Target, the cell division protein SepF from Acholeplasmataceae: MGFFSKSKQQTTRELPNYQKESITNSFERIIFEHITTDEDEYIMTLAQELLSGNPLVLNFEEQSPDSANKIMAFLSGVIFAVEGQIVQISQKVFLFAREQDFKDGTLKQFIDEYKE

Starting binder: SLEIKEKYSKVYEKIKRLIEEDPEEAKRELEILKKEVLGTDDEDVFSEIFRVIGEALDLLAEHEANN

Structure prediction before any mutation:
């Protein structure tokens, strides 16, 4: 599946040095999680990933509304603090990211292609 | 800790009342919490502030939907 059009050939070009390894786009940092618990320790782990610049794509399909709302409320507080966005990309799947992580355009491209 | 939980429980109750009485002041209090959370390294403070902000945002959204 050519989710990213620029990776059509699936060719990885390595830089001569390690500089490419330290440069990642926001899509590459996405953490995809199918949520199975609402324990506070787990929720704090998600928050720490988001604060570290790793966007989250969270699937709440197997969570009760109360459990999903607990997680959503906490992460909404995190998003508020980092001036980020929460984007619903399907009925039970949400993307969370800091404002600065939207700047390279790769998250918007992901969102647009996911919804299509 | 219990002291941190008690402190931010009182902060939440203040914001909850403000949402009904003066939503713009409630929003200003949330901006203060945002600055506080960004200036601390204490994990317990992080947890309590994020919880308060998130719950207050839910109440603000419900308040706006009902008005």
């Amino acid at each position: 599946m050519g989710f990213f059009s620029k990776s059509k050939q699936q060719t990885t070009r390595e830089l001569p040095n390690y500089q490419k390894e330290s440069i990642t786009n926001s899509f590459e940092r996405i953490i995809f999680e199918h949520i199975t618990t609402d324990e506070d320790e787990y929720i704090m782990t998600l928050a720490q990933e988001l604060l570290s610049g790793n966007p989250l794509v969270l699937n709440f399909e197997e969570q009760s509304p109360d459990s999903a709302n607990k997680i959503m409320a906490f992460l909404s507080g995190v998003i508020f603090a980092v001036e980020g966005q929460i984007v619903q990309i399907s009925q039970k799947v949400f993307l969370f990211a800091r404002e600065q992580d939207f700047k390279d355009g790769t998250l918007k491209q992901f969102i647009d292609e996911y919804k299509e | 800790s219990l002291e941190i939980k008690e402190k931010y429980s009182k902060v939440y109750e203040k914001i909850k009342r403000l949402i009904e009485e003066d939503p713009e002041e409630a929003k200003r209090e949330l901006e203060i919490l945002k600055k506080e959370v960004l200036g601390t390294d204490d994990e317990d403070v992080f947890s309590e502030i994020f919880r308060v902000i998130g719950e207050a945002l839910d109440l603000l959204a419900e308040h706006e939907a009902n008005n």

The site is a largely hydrophobic helical surface on the target, running from M44 and L51 across F74, G77, V78, F80 and A81, with E83 in an adjoining loop. The binder meets it with helices 2 and 3. Every structure here is computed, and each effect comes from comparing predicted interfaces, with nothing measured. The starting binder is the initial running best, and swaps carry forward only where stated.

## Design 1: E43Y, S47F and L57N

All three swaps fall in binder helix 3, where E43 grazes target M44 and Q48, S47 brushes target F74, and L57 rests on target F80. The predicted interface afterward is plausibly less stable. No reliable pose emerges. Added aromatic bulk or a polar group beside F80 could be responsible, but the swaps cannot be separated.

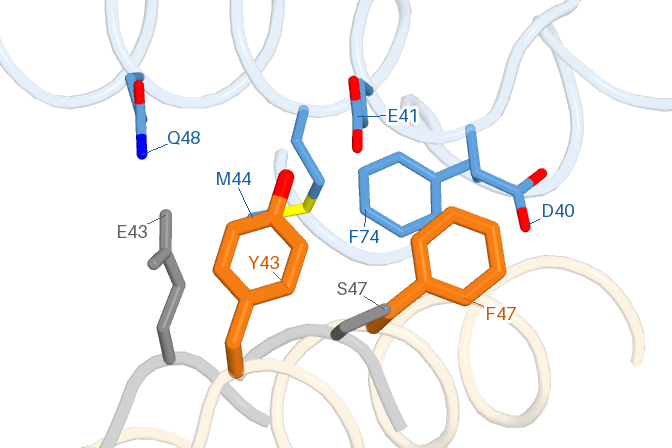
S47F and E43Y near target M44, Q48 and F74, with old side chains gray, new ones orange and target residues blue. Throughout, dashed lines are the polar contacts of just the one model drawn; some don't hold up in repeat predictions, and the text doesn't count them.

## Design 2: E43F

Binder E43, in light contact with target M44 and Q48, becomes phenylalanine on its own. Against the running best, the predicted binding outcome is a loss. The pose is uncertain, though a rigid, nonpolar ring may suit the neighborhood of Q48 less well than a flexible, polar chain.

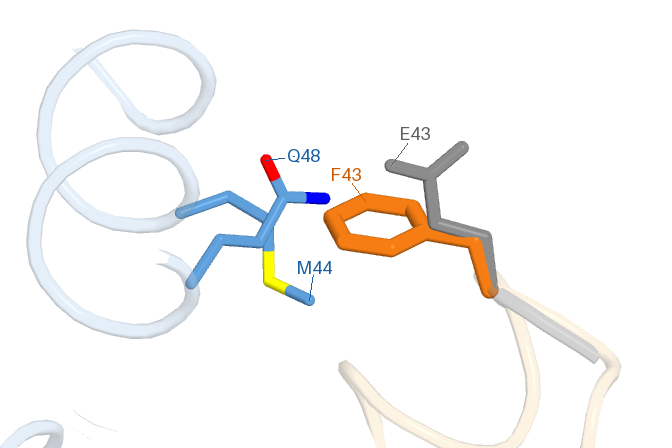
E43F overlaid on the earlier pose, beside target M44 and Q48.

## Design 3: F50L

Binder F50, midway along helix 3, nestles among target L51, F74, G77 and V78. With leucine there, the binder's hold is expected to loosen. The model cannot place this variant with confidence. Leucine is still hydrophobic, but probably too small to fill the space the ring occupies.

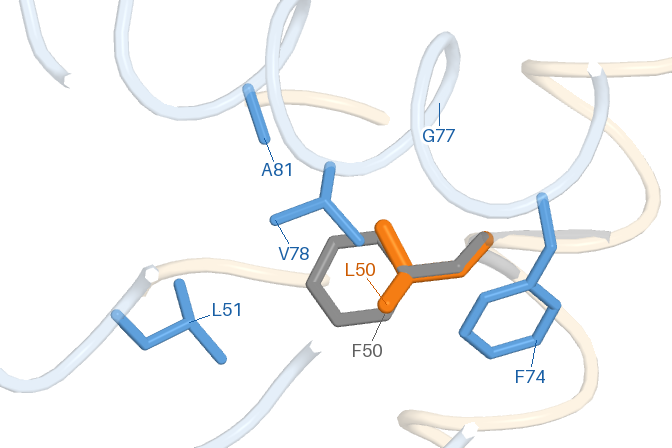
F50L overlaid on the earlier pose, among target L51, F74, G77 and V78.

## Design 4: F50E

The same binder ring, set against target L51, F74, G77 and V78, now gives way to glutamate. The binder is predicted to end up binding much worse. No dependable pose results. The likely cost is twofold: lost packing, and a charge that would have to shed water to enter a nonpolar patch.

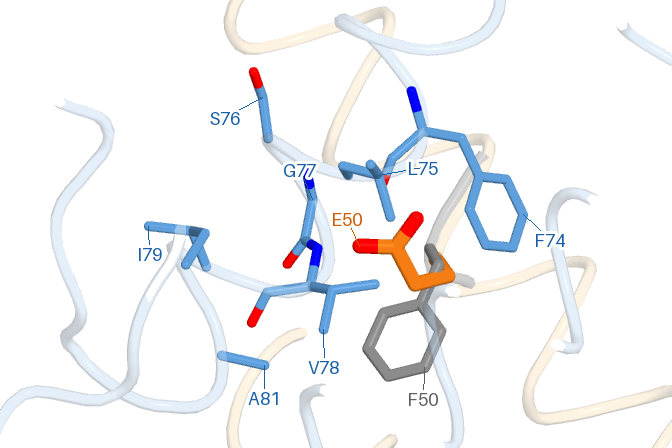
F50E overlaid on the earlier pose, near target F74, G77 and V78.

## Design 5: L30V

Binder L30 reaches from helix 2 to target F80. Swapping it for valine seems to diminish predicted affinity sharply. The binding arrangement is left unresolved. A shorter side chain may cover F80 less well, a defect this particular binder may have little margin to absorb.

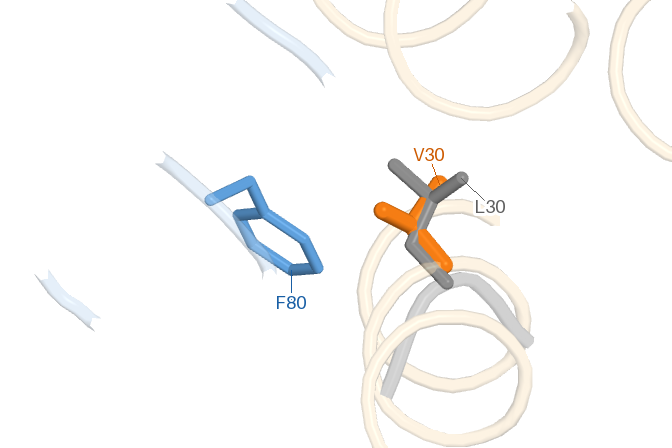
L30V overlaid on the earlier pose, beside target F80.

## Design 6: I53N

Binder I53, in helix 3, lies over target G77 and F80. The short version for I53N: much worse predicted binding. There is no trustworthy pose to inspect. Glycine leaves the target helix open to close packing, and a polar amide probably covers that spot poorly.

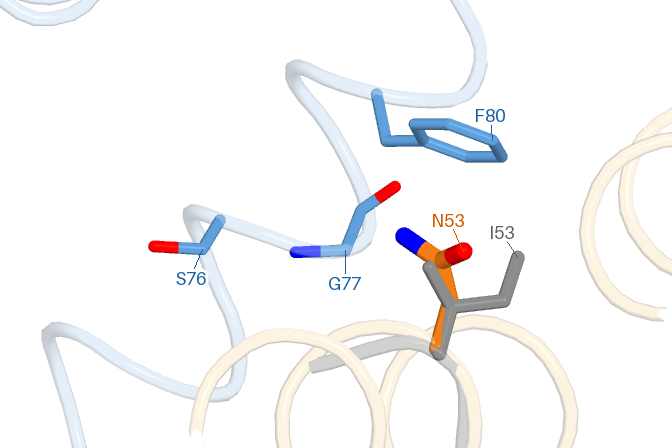
I53N overlaid on the earlier pose, near target G77 and F80.

## Design 7: L38F, F50K and I53W

Binder L38, in helix 2, only skims target A81, while F50 sits among target L51, F74, G77 and V78, and I53 covers target G77 and F80. After these swaps, the modelled interface is far less stable. The binder finds no convincing placement. A charge at position 50 is a suspect, given F50E, but the two enlarged side chains could also crowd the interface.

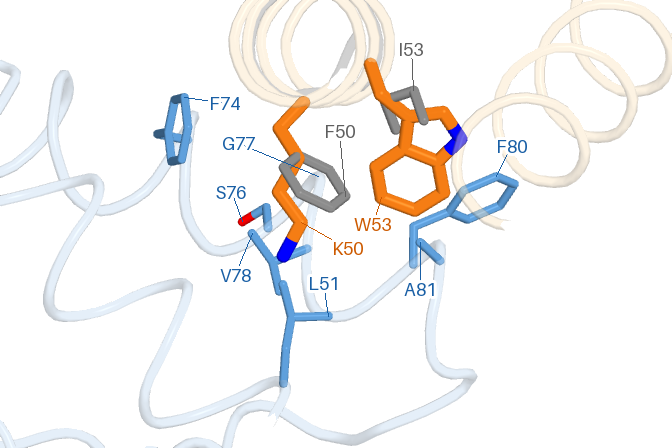
F50K and I53W overlaid on the earlier pose, near target F74, G77, V78 and F80.

## Design 8: K34W

Binder K34 lies along target F80, A81 and E83 from helix 2, forming a salt bridge with E83. For K34W, the computed outcome relative to the running best is a large loss. The pose is undetermined. Tryptophan cannot supply the charge pair, and may be too broad for the path of a slender lysine.

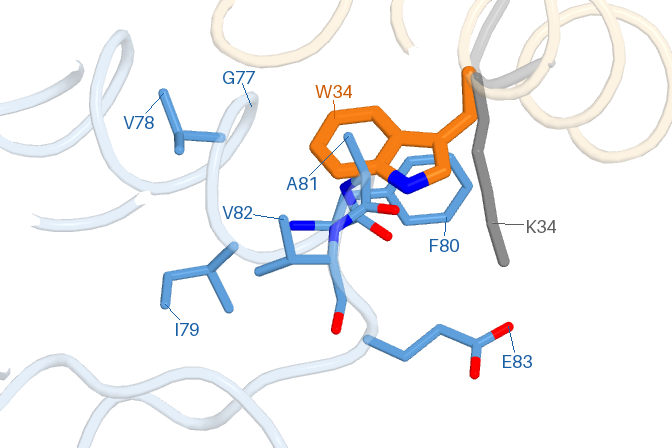
K34W overlaid on the earlier pose, near target F80, A81 and E83.

## Design 9: L30T, F46L and L57I

Binder L30 and L57 both touch target F80, and F46, in helix 3, leans on target M44. With these swaps in place, the binder's hold is predicted to tighten greatly. This becomes the running best, carrying all three forward.

Binder T30 keeps target F80, L46 keeps target M44, and I57 touches target S76 as well as F80. Elsewhere, binder E31 picks up target F80, binder F50 trades target G77 for A81, and binder R51 stops packing against target F74. This suggests a small reseating, which no single swap can yet claim. Since threonine is about valine's size, a short residue at position 30 seems tolerable in this setting.

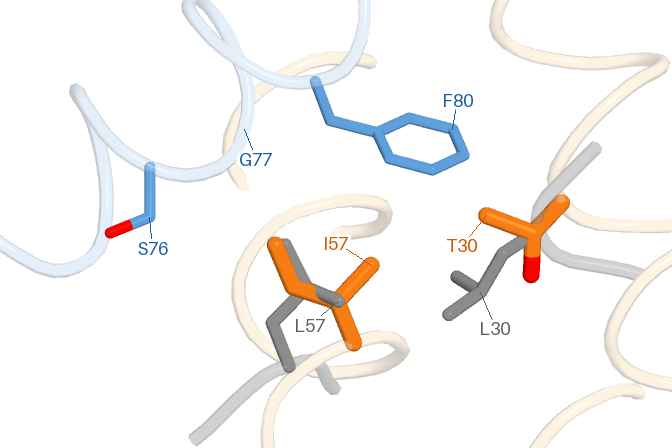
L57I and L30T beside target S76, G77 and F80.

## Design 10: I57L

Binder I57, touching target S76 and F80, returns to leucine. The binder ends up binding better in the prediction, and the swap joins the running best. L57 retains target F80 but gives up S76, so the benefit does not come from touching more residues. Leucine may fit the ring better, and it generally favors helices more than isoleucine does.

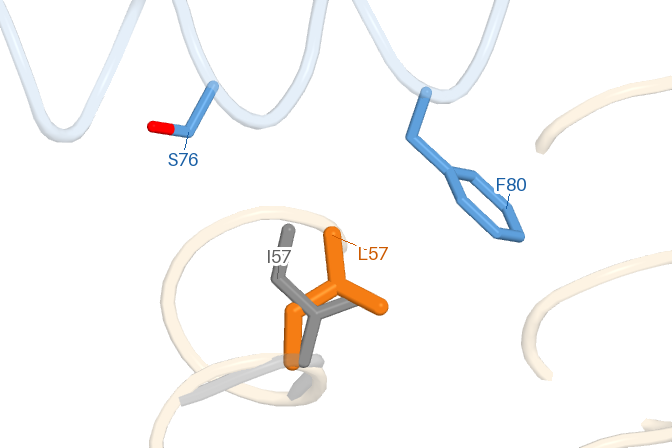
I57L beside target S76 and F80, with the old binder overlaid on the new pose.

## Design 11: L57F

The restored binder L57 sits against target F80. Phenylalanine in its place appears to cut predicted affinity heavily. No credible pose survives. An aromatic pair might look attractive, but the binder already surrounds F80 with several side chains and may lack room for a ring.

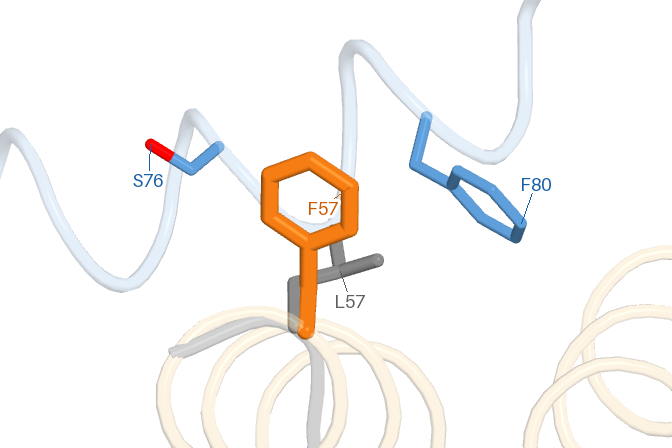
L57F overlaid on the earlier pose, near target S76 and F80.

## Design 12: T30L

Binder T30, also against target F80, goes back to leucine. In brief, the model points to better binding, and this design becomes the running best. L30 has the same partner, but its longer, wholly nonpolar side chain probably covers the ring more fully.

With both leucines restored, F46L is the only remaining difference from the start, so it accounts for the large net predicted gain. Both residues at binder position 46 touch target M44; the smaller one may let helix 3 settle more comfortably.

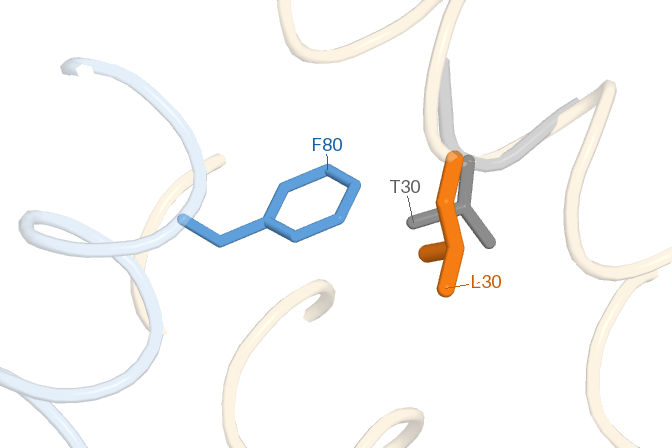
T30L beside target F80.

## Design 13: D41R

Binder D41 lies in the loop between helices 2 and 3, with no lasting target contact. After D41R, the computed interface is plausibly less stable. Arginine finds no steady partner either, so contacts do not explain the result. Repulsion from nearby target R13 or a disturbed binder loop are possibilities.

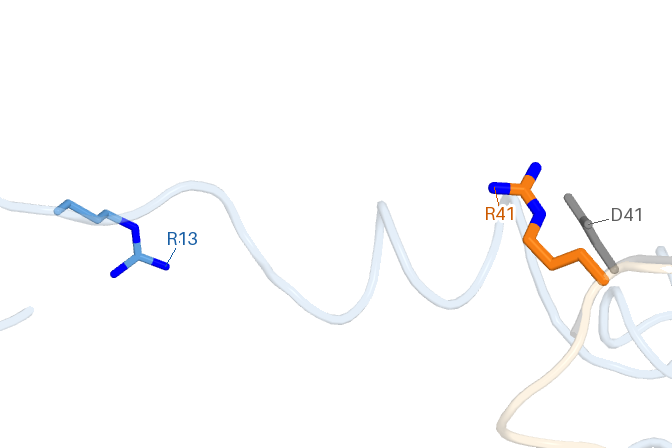
D41R near target R13.

## Design 14: V37I

In the running best, binder V37 of helix 2 touches target A81 and makes a backbone hydrogen bond to R13, in a target loop. The predicted outcome for V37I is a large loss. I37 merely grazes target A81, the R13 bond disappears, and target M44 contacts binder F50 instead of binder E43. Even one extra carbon seems enough to unsettle a tight fit.

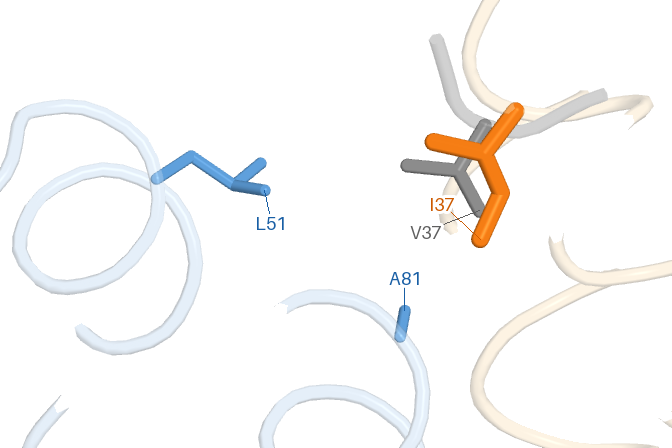
V37I near target L51 and A81.

## Design 15: L30F

Binder L30 is again the residue resting on target F80. With phenylalanine present, the binder's hold is expected to slacken. F30 still meets that ring, so the contacts alone give no reason. Taken with valine and threonine, the result suggests that leucine's intermediate size and shape fit best.

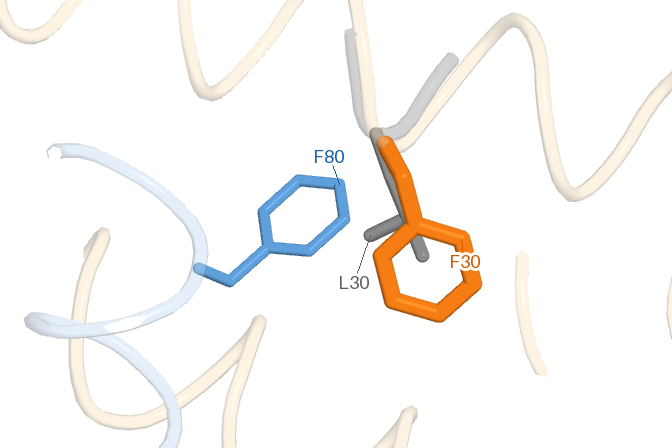
L30F beside target F80.

## Design 16: L38E

Binder L38 now lies against L15 in a target loop. As for L38E, the binder is predicted to bind about as well as before, and the running best stands. E38 has no persistent target contact, which suggests that the L15 contact contributes little and that glutamate can remain in water.

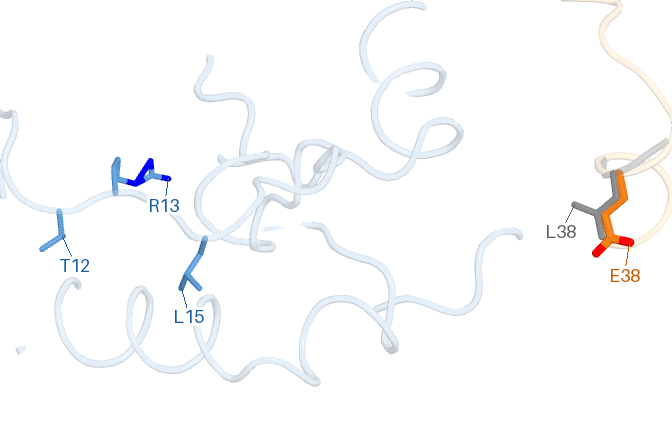
L38E near target T12, R13 and L15.

## Design 17: R51Y

Binder R51, in helix 3, makes only glancing contact with target D40 and F74. R51Y seems to leave predicted affinity intact, and is not carried forward. Y51 just brushes target F74. The position is probably too peripheral for either a charge or a ring to matter much.

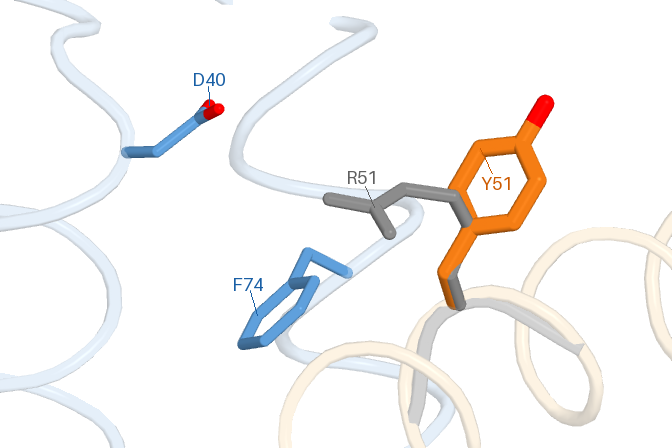
R51Y near target D40 and F74.

## Design 18: K34E, E43A and L57V

Binder K34 lies along target F80 and A81 and pairs with target E83. Binder E43 touches target M44 and hydrogen-bonds to target Q48, while binder L57 meets target F80. The upshot for these swaps: much worse predicted binding.

The binder adopts a different pose, with E34 against target F32, A43 against target E61, and V57 without a steady partner. Charge reversal opposite E83, the missing Q48 bond and reduced cover for F80 could each contribute.

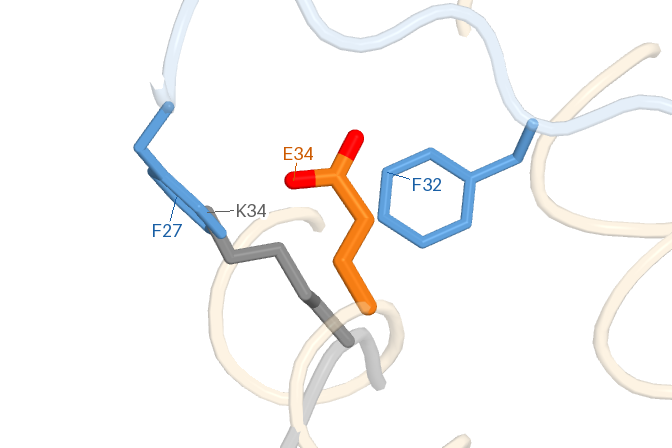
K34E near target F27 and F32, with the old binder overlaid on the new pose.

## Design 19: V37W

Binder V37, with its target A81 contact and backbone bond to target R13, becomes tryptophan. The predicted interface is much less stable. W37 reaches target L51, A81 and V82 and hydrogen-bonds to the A81 backbone, while binder F50 regains target G77 and binder R51 packs against target F74. As with isoleucine, however, the R13 bond and the contact between binder E43 and target M44 vanish. Extra bulk apparently displaces more than its new contacts repay.

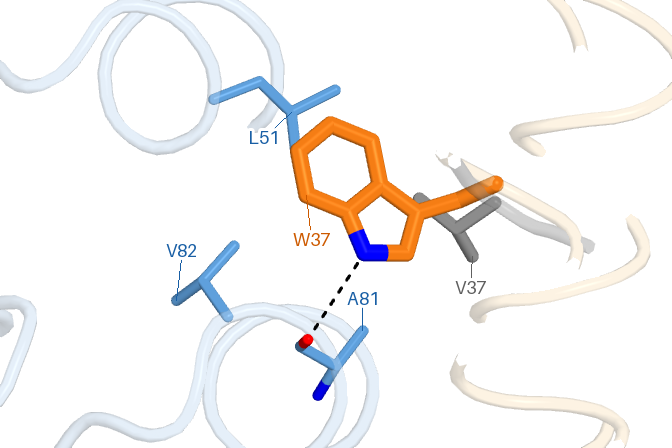
V37W among target L51, A81 and V82.

## The resulting binder

The overall best is design 12: SLEIKEKYSKVYEKIKRLIEEDPEEAKRELEILKKEVLGTDDEDVLSEIFRVIGEALDLLAEHEANN

It differs from the start only by F46L, is predicted to bind far better, and has a confidently modelled interface.

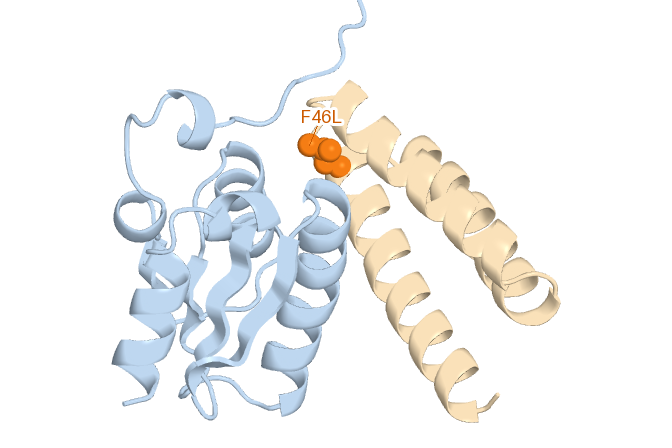
The whole final complex, with the target pale blue, the binder pale orange and the changed side chain, L46, as orange spheres.

## What this target wants

The predictions favor a closely fitted hydrophobic center. Phenylalanine at binder position 50 fills the patch formed by target A47, L51, F74 and V78, with binder S47 alongside on F74. Target F80 is best covered by aliphatic side chains, namely binder L30, I53 and L57. Against target M44, leucine is favored over phenylalanine at binder position 46, and target A81 is best met by compact binder V37.

Around that center, the predictions favor keeping binder K34 paired with target E83, binder E43 bonded to target Q48, and the backbone hydrogen bonds from binder V37 and T40 to target R13. Binder positions 38 and 51 look more forgiving, though each has only one isolated swap behind it.

The modelled results argue against aromatic rings at binder positions 30, 34, 43 and 57, enlarging position 37, and arginine at 41. They also disfavor shortening position 30, shrinking or charging position 50, and making position 53 polar. On this surface, fit appears to matter more than added bulk.